Mutating a minibinder against ribosomal protein uS10

The target is small ribosomal subunit protein uS10 from Aphidomorpha.

Target sequence: MDMEFKDVENTPTDQKRHKIRITLTSKNIKSLESVCSEMIADIKKRKLPVKGPVRMPTKFLRITTRKTPCGEGSKTWDRFQMRIHKRVIDLKCPSDKVKQITSVNLEPGVIAEVSIASE

Starting binder sequence: GEEEGMSLEDLVWRLFVRIYRRLKRRYGEDSDRTIRRTWRIIKRNLKRLDPELRVEVDDEEEDEEEAEEERNFELDEEDERILRIIYRKLLRQ

The two are predicted to dock like this:
């Protein structure tokens, strides 16, 4: 196909591309996966190079307590656990595009962090 | 206001996020290290309230300098309030 986009979307930008790492962290795996999918789809729609999502090891907190804190307790133990899930997305984009990518589809309960890697 | 209607999980997450963001602003470390430090601070403060709690966190590695910084990490009044609500809910489950 000889068909090229004749739109301005093929206009070269004068911005140097940077390595951008987006780290997404959440207790809710479904929200995290949803945000990851939407973010990656948006990056691909913008035709930017993207790698990921990389699933990092889940970290957790466990607390074991007695069920009856006062006096004549049963010896029953309760256990609370919270899992922290993390995904990493790497991309190359001009710095003026980073805000657009990271501001889309942010759900409450997902921490999104952006770092710019040195070349 | 009290977060009595929130689940234990949501309260722990809220405290986590508050401490995590503060550590990130103060030290600027990578997310993996910041998660570990956040959990250690929560563990330390829960054990301050009740030394008989059994609290486990992943990758309990200690640098003495980090431990000093974490001992000196001050919870603000809102953090402390949330922590106490968490503690009460832990005792009731």
């Amino acid at each position: 196909m000889d068909m090229e986009f004749k739109d301005v979307e093929n206009t070269p930008t004068d911005q140097k591309r940077h390595k951008i790492r987006i780290t997404l962290t959440s207790k809710n795996i479904k929200s995290l996966e949803s945000v990851c999918s939407e973010m990656i789809a948006d990056i691909k729609k913008r035709k930017l190079p993207v790698k990921g999502p990389v699933r990092m090891p889940t970290k957790f907190l466990r607390i074991t307590t007695r069920k009856t804190p006062c006096g004549e307790g049963s010896k029953t133990w309760d256990r609370f656990q919270m899992r922290i899930h993390k995904r990493v997305i790497d991309l190359k984009c001009p710095s003026d595009k980073v805000k657009q990518i990271t501001s889309v589809n942010l759900e409450p309960g997902v921490i999104a962090e952006v770092s710019i890697a040195s070349e | 206001g009290e977060e009595e209607g929130m689940s234990l999980e949501d309260l722990v997450w809220r405290l986590f996020v508050r401490i995590y963001r503060r550590l990130k602003r103060r030290y600027g470390e990578d997310s993996d290290r910041t998660i570990r430090r956040t959990w250690r601070i929560i563990k330390r403060n829960l054990k301050r309230l009740d030394p008989e709690l059994r609290v486990e966190v992943d990758d309990e590695e200690e640098d003495e300098e980090e431990a000093e910084e974490e001992r000196n990490f001050e919870l603000d009044e809102e953090d402390e309030r949330i922590l106490r609500i968490i503690y009460r809910k832990l005792l009731r489950q």

All structures and effects described here are predicted by computer models, and none has been checked by experiment.

The binder mutant W13Q+L90V is predicted to impair binding severely. In the starting design, W13 on the first helix spreads across target S26, K27, M82, I84, G109 and I111, while L90 on the fourth helix touches target I63. The mutant cannot be placed reliably on the target. Exchanging the broad indole ring for a smaller, polar amide is the likelier cause, although the shorter side chain at 90 may contribute.

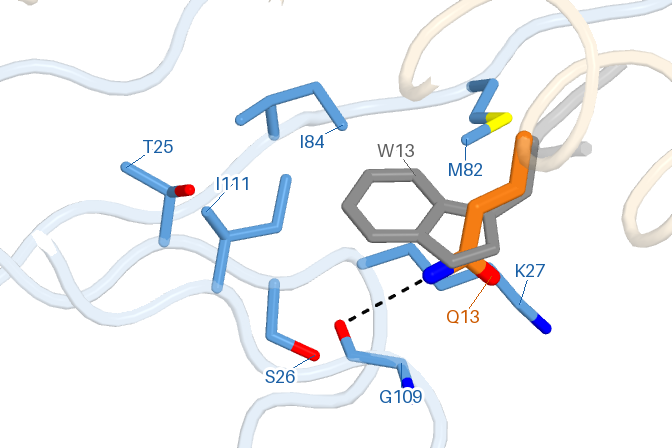
W13Q is shown with target T25, S26, K27, M82, I84, G109 and I111, the old side chain in gray, the new one in orange and target residues in blue. The close-ups each come from a single predicted structure, whose polar contacts are dashed; the discussion ignores those that don't recur across predictions.

I35V+R54Q is predicted to weaken binding. I35, on the binder's second helix, rests against target K59 and I84, whereas valine, one carbon shorter, reaches only K59. On the binder's strand, glutamine keeps the backbone hydrogen bond of R54 to target T64 but gives up its side-chain packing with T64 and W77. Either loss could explain the result, and the starting design stays.

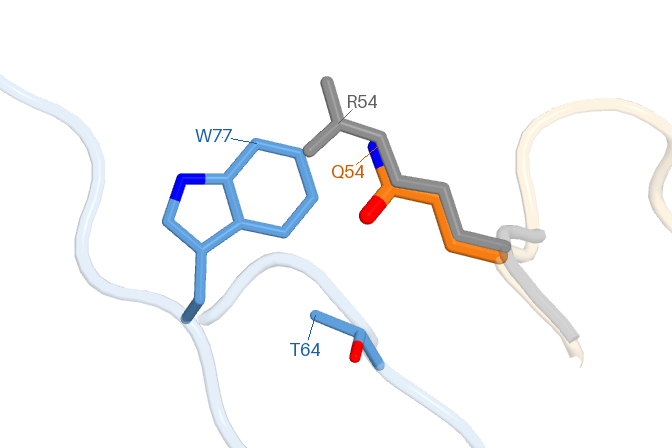
R54Q is shown with target T64 and W77.

The mutant D10N+I35Q is predicted to be highly damaging. On the binder's first helix, the salt bridge from D10 to target K27 becomes a neutral hydrogen bond. Q35 finds a hydrogen bond to target K86 but abandons K59 and I84. Binder F16 also loses I84, and binder D32 and R36 lose K59, suggesting that a polar group at 35 may unsettle the whole patch.

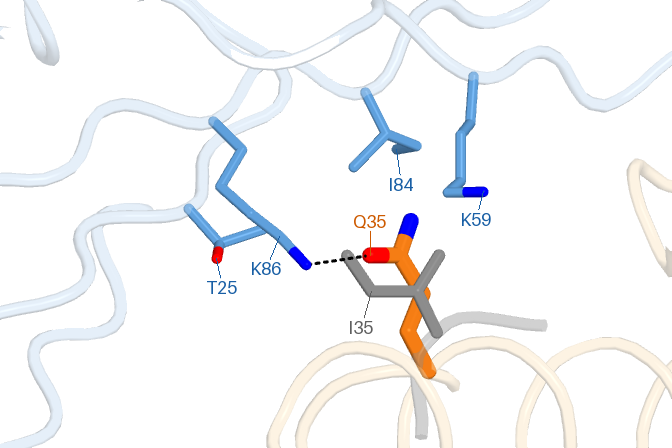
I35Q is shown with target T25, K59, I84 and K86.

V12A+V17R, both on the first helix, is computed to be unfavorable. A12 still meets target F80 and M82, and R17 retains target I111 while adding a hydrogen bond to the backbone of target P108. The contacts alone do not explain the decline. Alanine may fill its space less well, or a charged group may be costly beside the nonpolar I111.

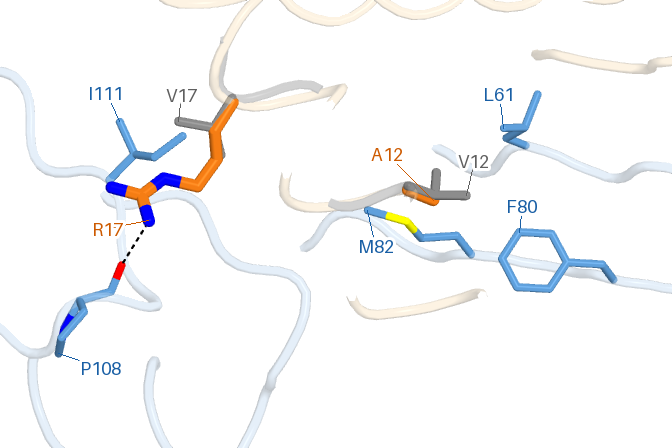
V12A and V17R are shown with target L61, F80, M82, P108 and I111.

R22S+L91M is predicted to leave binding essentially unchanged and is not kept. Position 22 on the binder's first helix has no lasting contact with the target as either residue. L91 on the fourth helix has none either, and methionine only grazes target R66 and T68, so little is at stake.

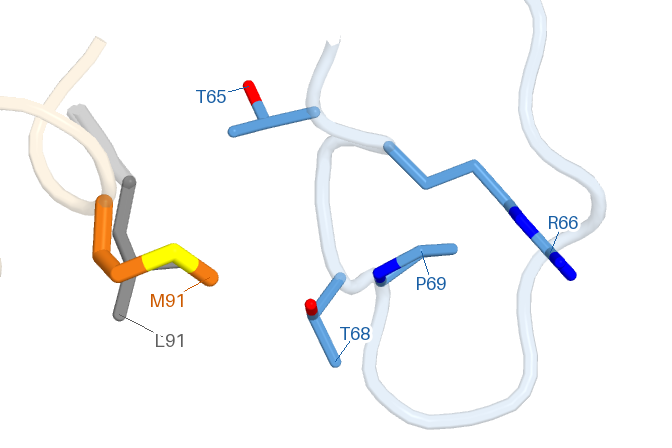
L91M is shown with target T65, R66, T68 and P69.

D10E+I35A is predicted to weaken binding greatly. No dependable bound arrangement emerges, so the fate of individual contacts is unknown. Glutamate preserves the charge that pairs with target K27, whereas alanine removes most of the side chain that meets target K59 and I84. All three mutants that replace I35 fare poorly, which points to a need for nonpolar bulk there, though each carries a second mutation.

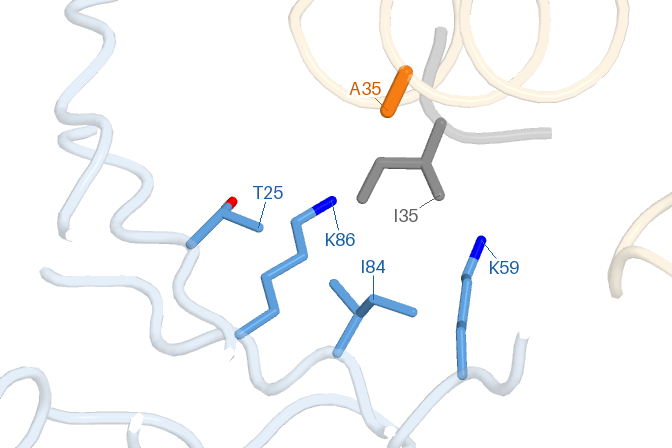
I35A is shown with target T25, K59, I84 and K86.

E9S+R21F is predicted to improve binding. On the first helix, E9 lies against target K27 and M82, and serine exchanges that packing for a hydrogen bond to K27. R21 only brushes target I111, while phenylalanine settles against it, a natural pairing of nonpolar groups. Binder F16 loses its contact with target I84. Neither mutation can be credited alone, and both are carried forward in the best design so far.

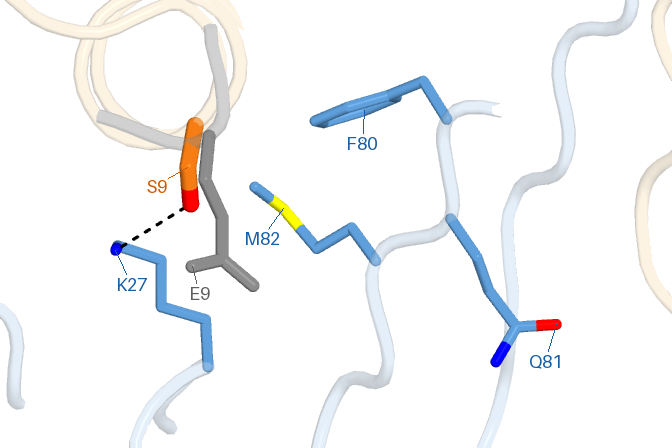
E9S is shown with target K27, F80, Q81 and M82.

Adding T34A+V55I is predicted to be advantageous. Position 34 has no regular target contact, but alanine generally suits a helix better than threonine. On the binder's strand, isoleucine keeps the contact of V55 with target I63 and offers more nonpolar surface. Elsewhere, binder F16 regains target I84 and K24 leans on target E113, while binder V17 and L46 lose I111 and I63, respectively. The benefit could come from folding or packing, and both mutations join the best design so far.

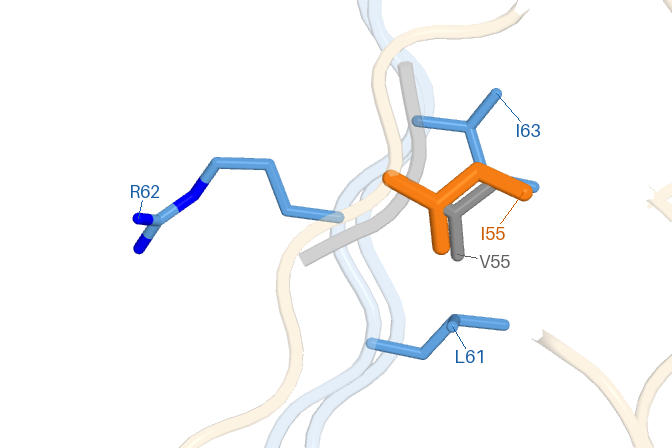
V55I is shown with target L61, R62 and I63.

D10L+Y20D is predicted to impair binding and is set aside. Leucine cannot form the salt bridge of D10 and scarcely reaches target K27. Y20, on the first helix, covers target I111 and E113 and hydrogen-bonds to E113; aspartate loses these interactions and puts a negative charge next to that glutamate. Binder F21 also slips off I111. Lost attraction and new repulsion probably both matter.

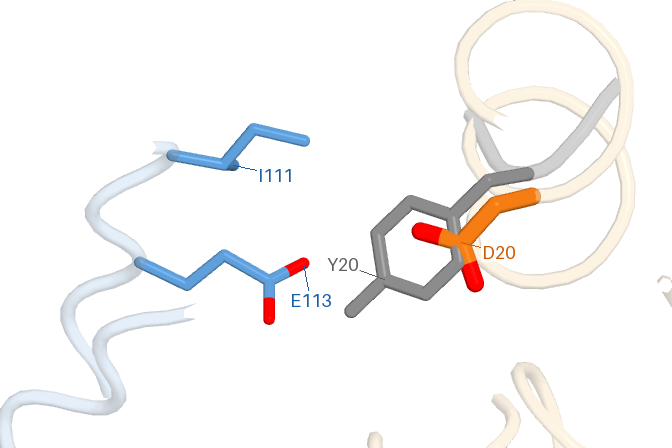
Y20D is shown with target I111 and E113.

The mutant D58H+L90I is predicted to be tolerated, without displacing the best design so far. In the loop after the binder's strand, histidine lies against target K59 and F60 and bonds to the F60 backbone, much as aspartate does. I90 preserves the contact with target I63. New contacts from binder W39 to the target K59 backbone and from binder I55 to target L61 bring no evident gain.

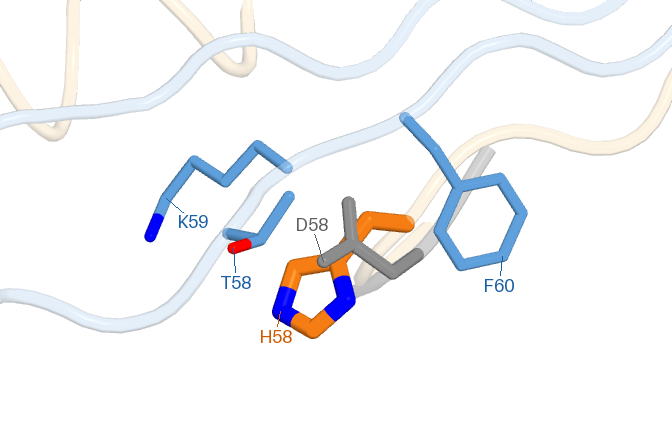
D58H is shown with target T58, K59 and F60.

E29V+W39L is predicted to strengthen binding. Position 29, in a binder loop, stays clear of the target. W39 on the second helix contacts target F60, L61, M82 and I84, whereas leucine only skims K59, F60 and L61. The first helix, however, gains contacts: W13 with target T25, F16 with M82 and V17 with I111. Removing the bulky ring may let that helix seat better, although an effect of V29 cannot be excluded. The pair enters the best design so far.

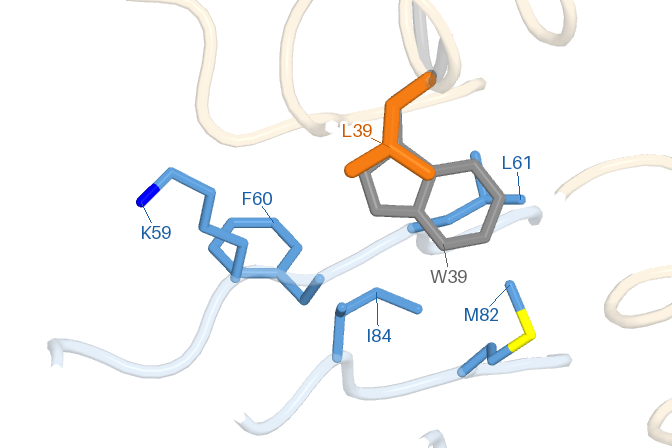
W39L is shown with target K59, F60, L61, M82 and I84.

V17A+F21L is computed to be roughly neutral and is not retained. Both smaller side chains keep only a faint contact with target I111, and target E113 loses its packing with binder positions 21 and 24. Since this costs so little, close packing at 17 and 21 appears dispensable in this design.

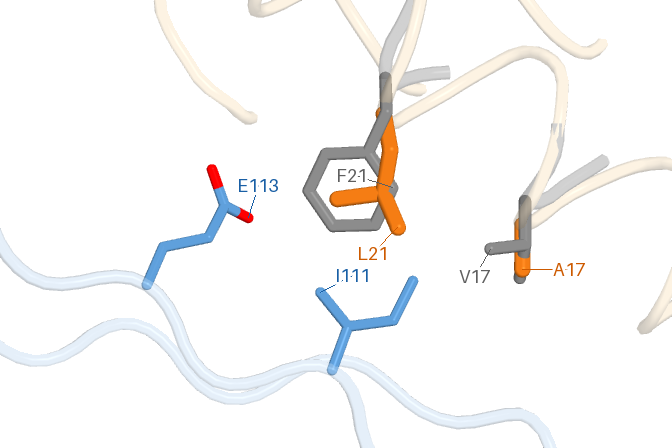
F21L and V17A are shown with target I111 and E113.

S9E+F21R, which restores two starting residues, is predicted to make little difference, so S9 and F21 stay. Serine hydrogen-bonds to target K27 and touches F80; glutamate lies against K27, F80 and M82 and forms a salt bridge with K27. R21 leaves target I111 and E113, while binder F16 loses M82 and K24 loses its packing with E113. These changes may offset one another, and the earlier advantage of E9S+R21F seems to depend on the surrounding sequence.

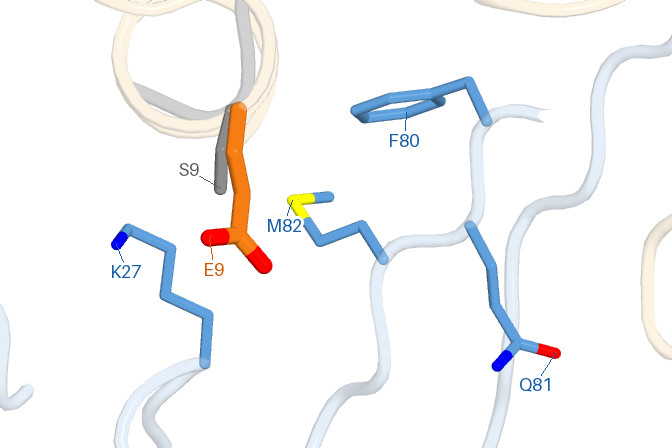
S9E is shown with target K27, F80, Q81 and M82.

S9E+D32E is predicted to be tolerated but brings no gain and is dropped. E9 again meets target K27, F80 and M82, this time without the salt bridge, and binder F16 again loses M82. On the second helix, the longer E32 pairs with both target K59 and K86, where D32 pairs only with K59. An additional surface salt bridge may be worth little because water competes for the charges.

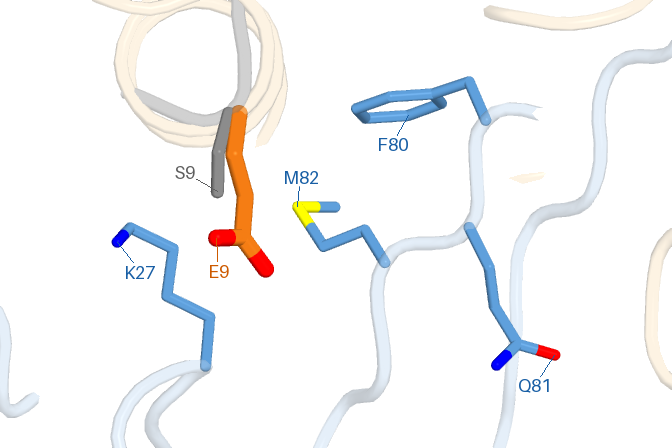
S9E is shown with target K27, F80, Q81 and M82.

R92H+Q93L, at the binder's C-terminus, has no appreciable predicted effect on binding and is not adopted. Neither arginine nor histidine at 92 holds on to the target, and leucine at 93 touches target D78 as glutamine does. This edge of the interface seems indifferent to the change in polarity.

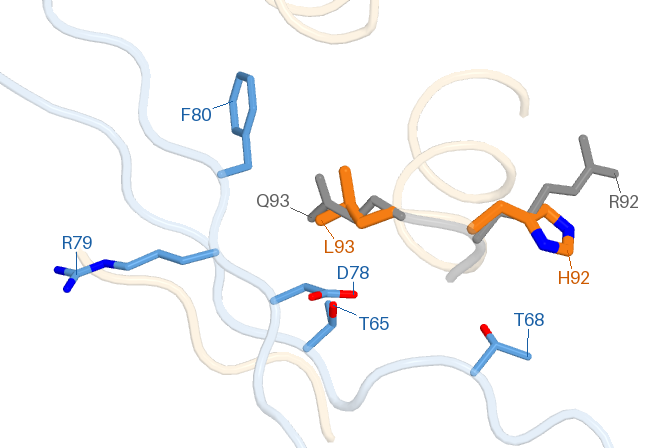
Q93L and R92H are shown with target T65, T68, D78, R79 and F80.

L8A+I42L is computed to be about as favorable as the best design so far, which stands. At the start of the first helix, alanine still reaches target F80, and position 42 on the second helix remains at the fringe of target L61. Binder L90 picks up F80 and D58 gains a backbone-to-backbone hydrogen bond with target F60, perhaps compensating for the smaller residue at 8.

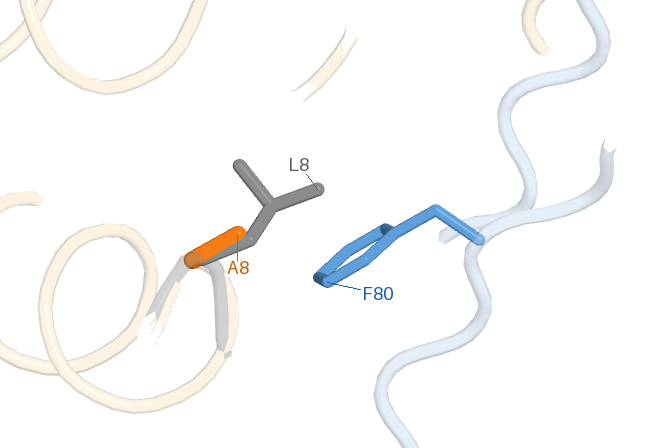
L8A is shown with target F80.

L8F+V57L is predicted to be tolerated, with no improvement, and is not kept. Phenylalanine extends beyond target F80 to L61, I63 and Q81, and L57 on the binder's strand firms up a marginal contact with L61. Binder S9 and D10 gain packing with target K27, and L39 with L61. But binder V12 loses F80, W13 loses I84 and F16 loses M82, so the larger side chains seem mainly to redistribute the packing.

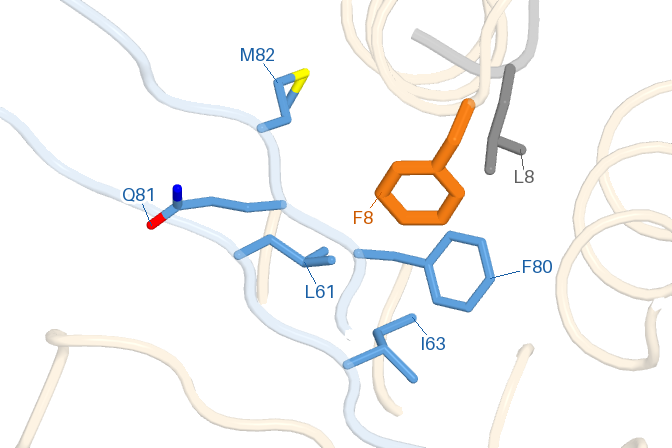
L8F is shown with target L61, I63, F80, Q81 and M82.

The best design overall carries E9S+R21F+E29V+T34A+W39L+V55I. It is predicted to bind much better than the starting design, and its interface is modelled with confidence.

Final binder sequence: GEEEGMSLSDLVWRLFVRIYFRLKRRYGVDSDRAIRRTLRIIKRNLKRLDPELRIEVDDEEEDEEEAEEERNFELDEEDERILRIIYRKLLRQ

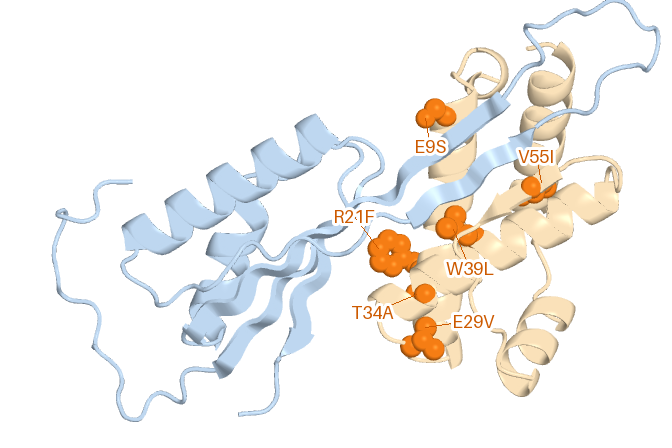
The final complex is shown with the target in pale blue, the binder in pale orange and the side chains that differ from the start as orange spheres.

Against this target, the predictions favor nonpolar coverage of the strand residues F80, M82, I84 and I111. The binder supplies it with a broad aromatic ring at W13, supported by V12 and F16, with Y20 spanning target I111 and E113, and with a full-sized isoleucine at 35 beside target K59 and I84. A second anchor is the binder's strand, where R54 and E56 make backbone hydrogen bonds to target T64 and R62, while binder I55 and L90 meet target I63. Complementary charges surround this core: binder D10 with target K27, D32 with K59, and K24 with E113.

The predictions argue against smaller or polar replacements at binder positions 13 and 35 and against an acid at 20, and they favor keeping D10, although every mutation was tested in a pair. More bulk is not always favored, since leucine at 39 accompanies a gain over tryptophan. Binder positions 8, 9, 21, 22, 58 and 91 to 93 accept varied side chains, and added contacts at these sites do not reliably improve predicted binding.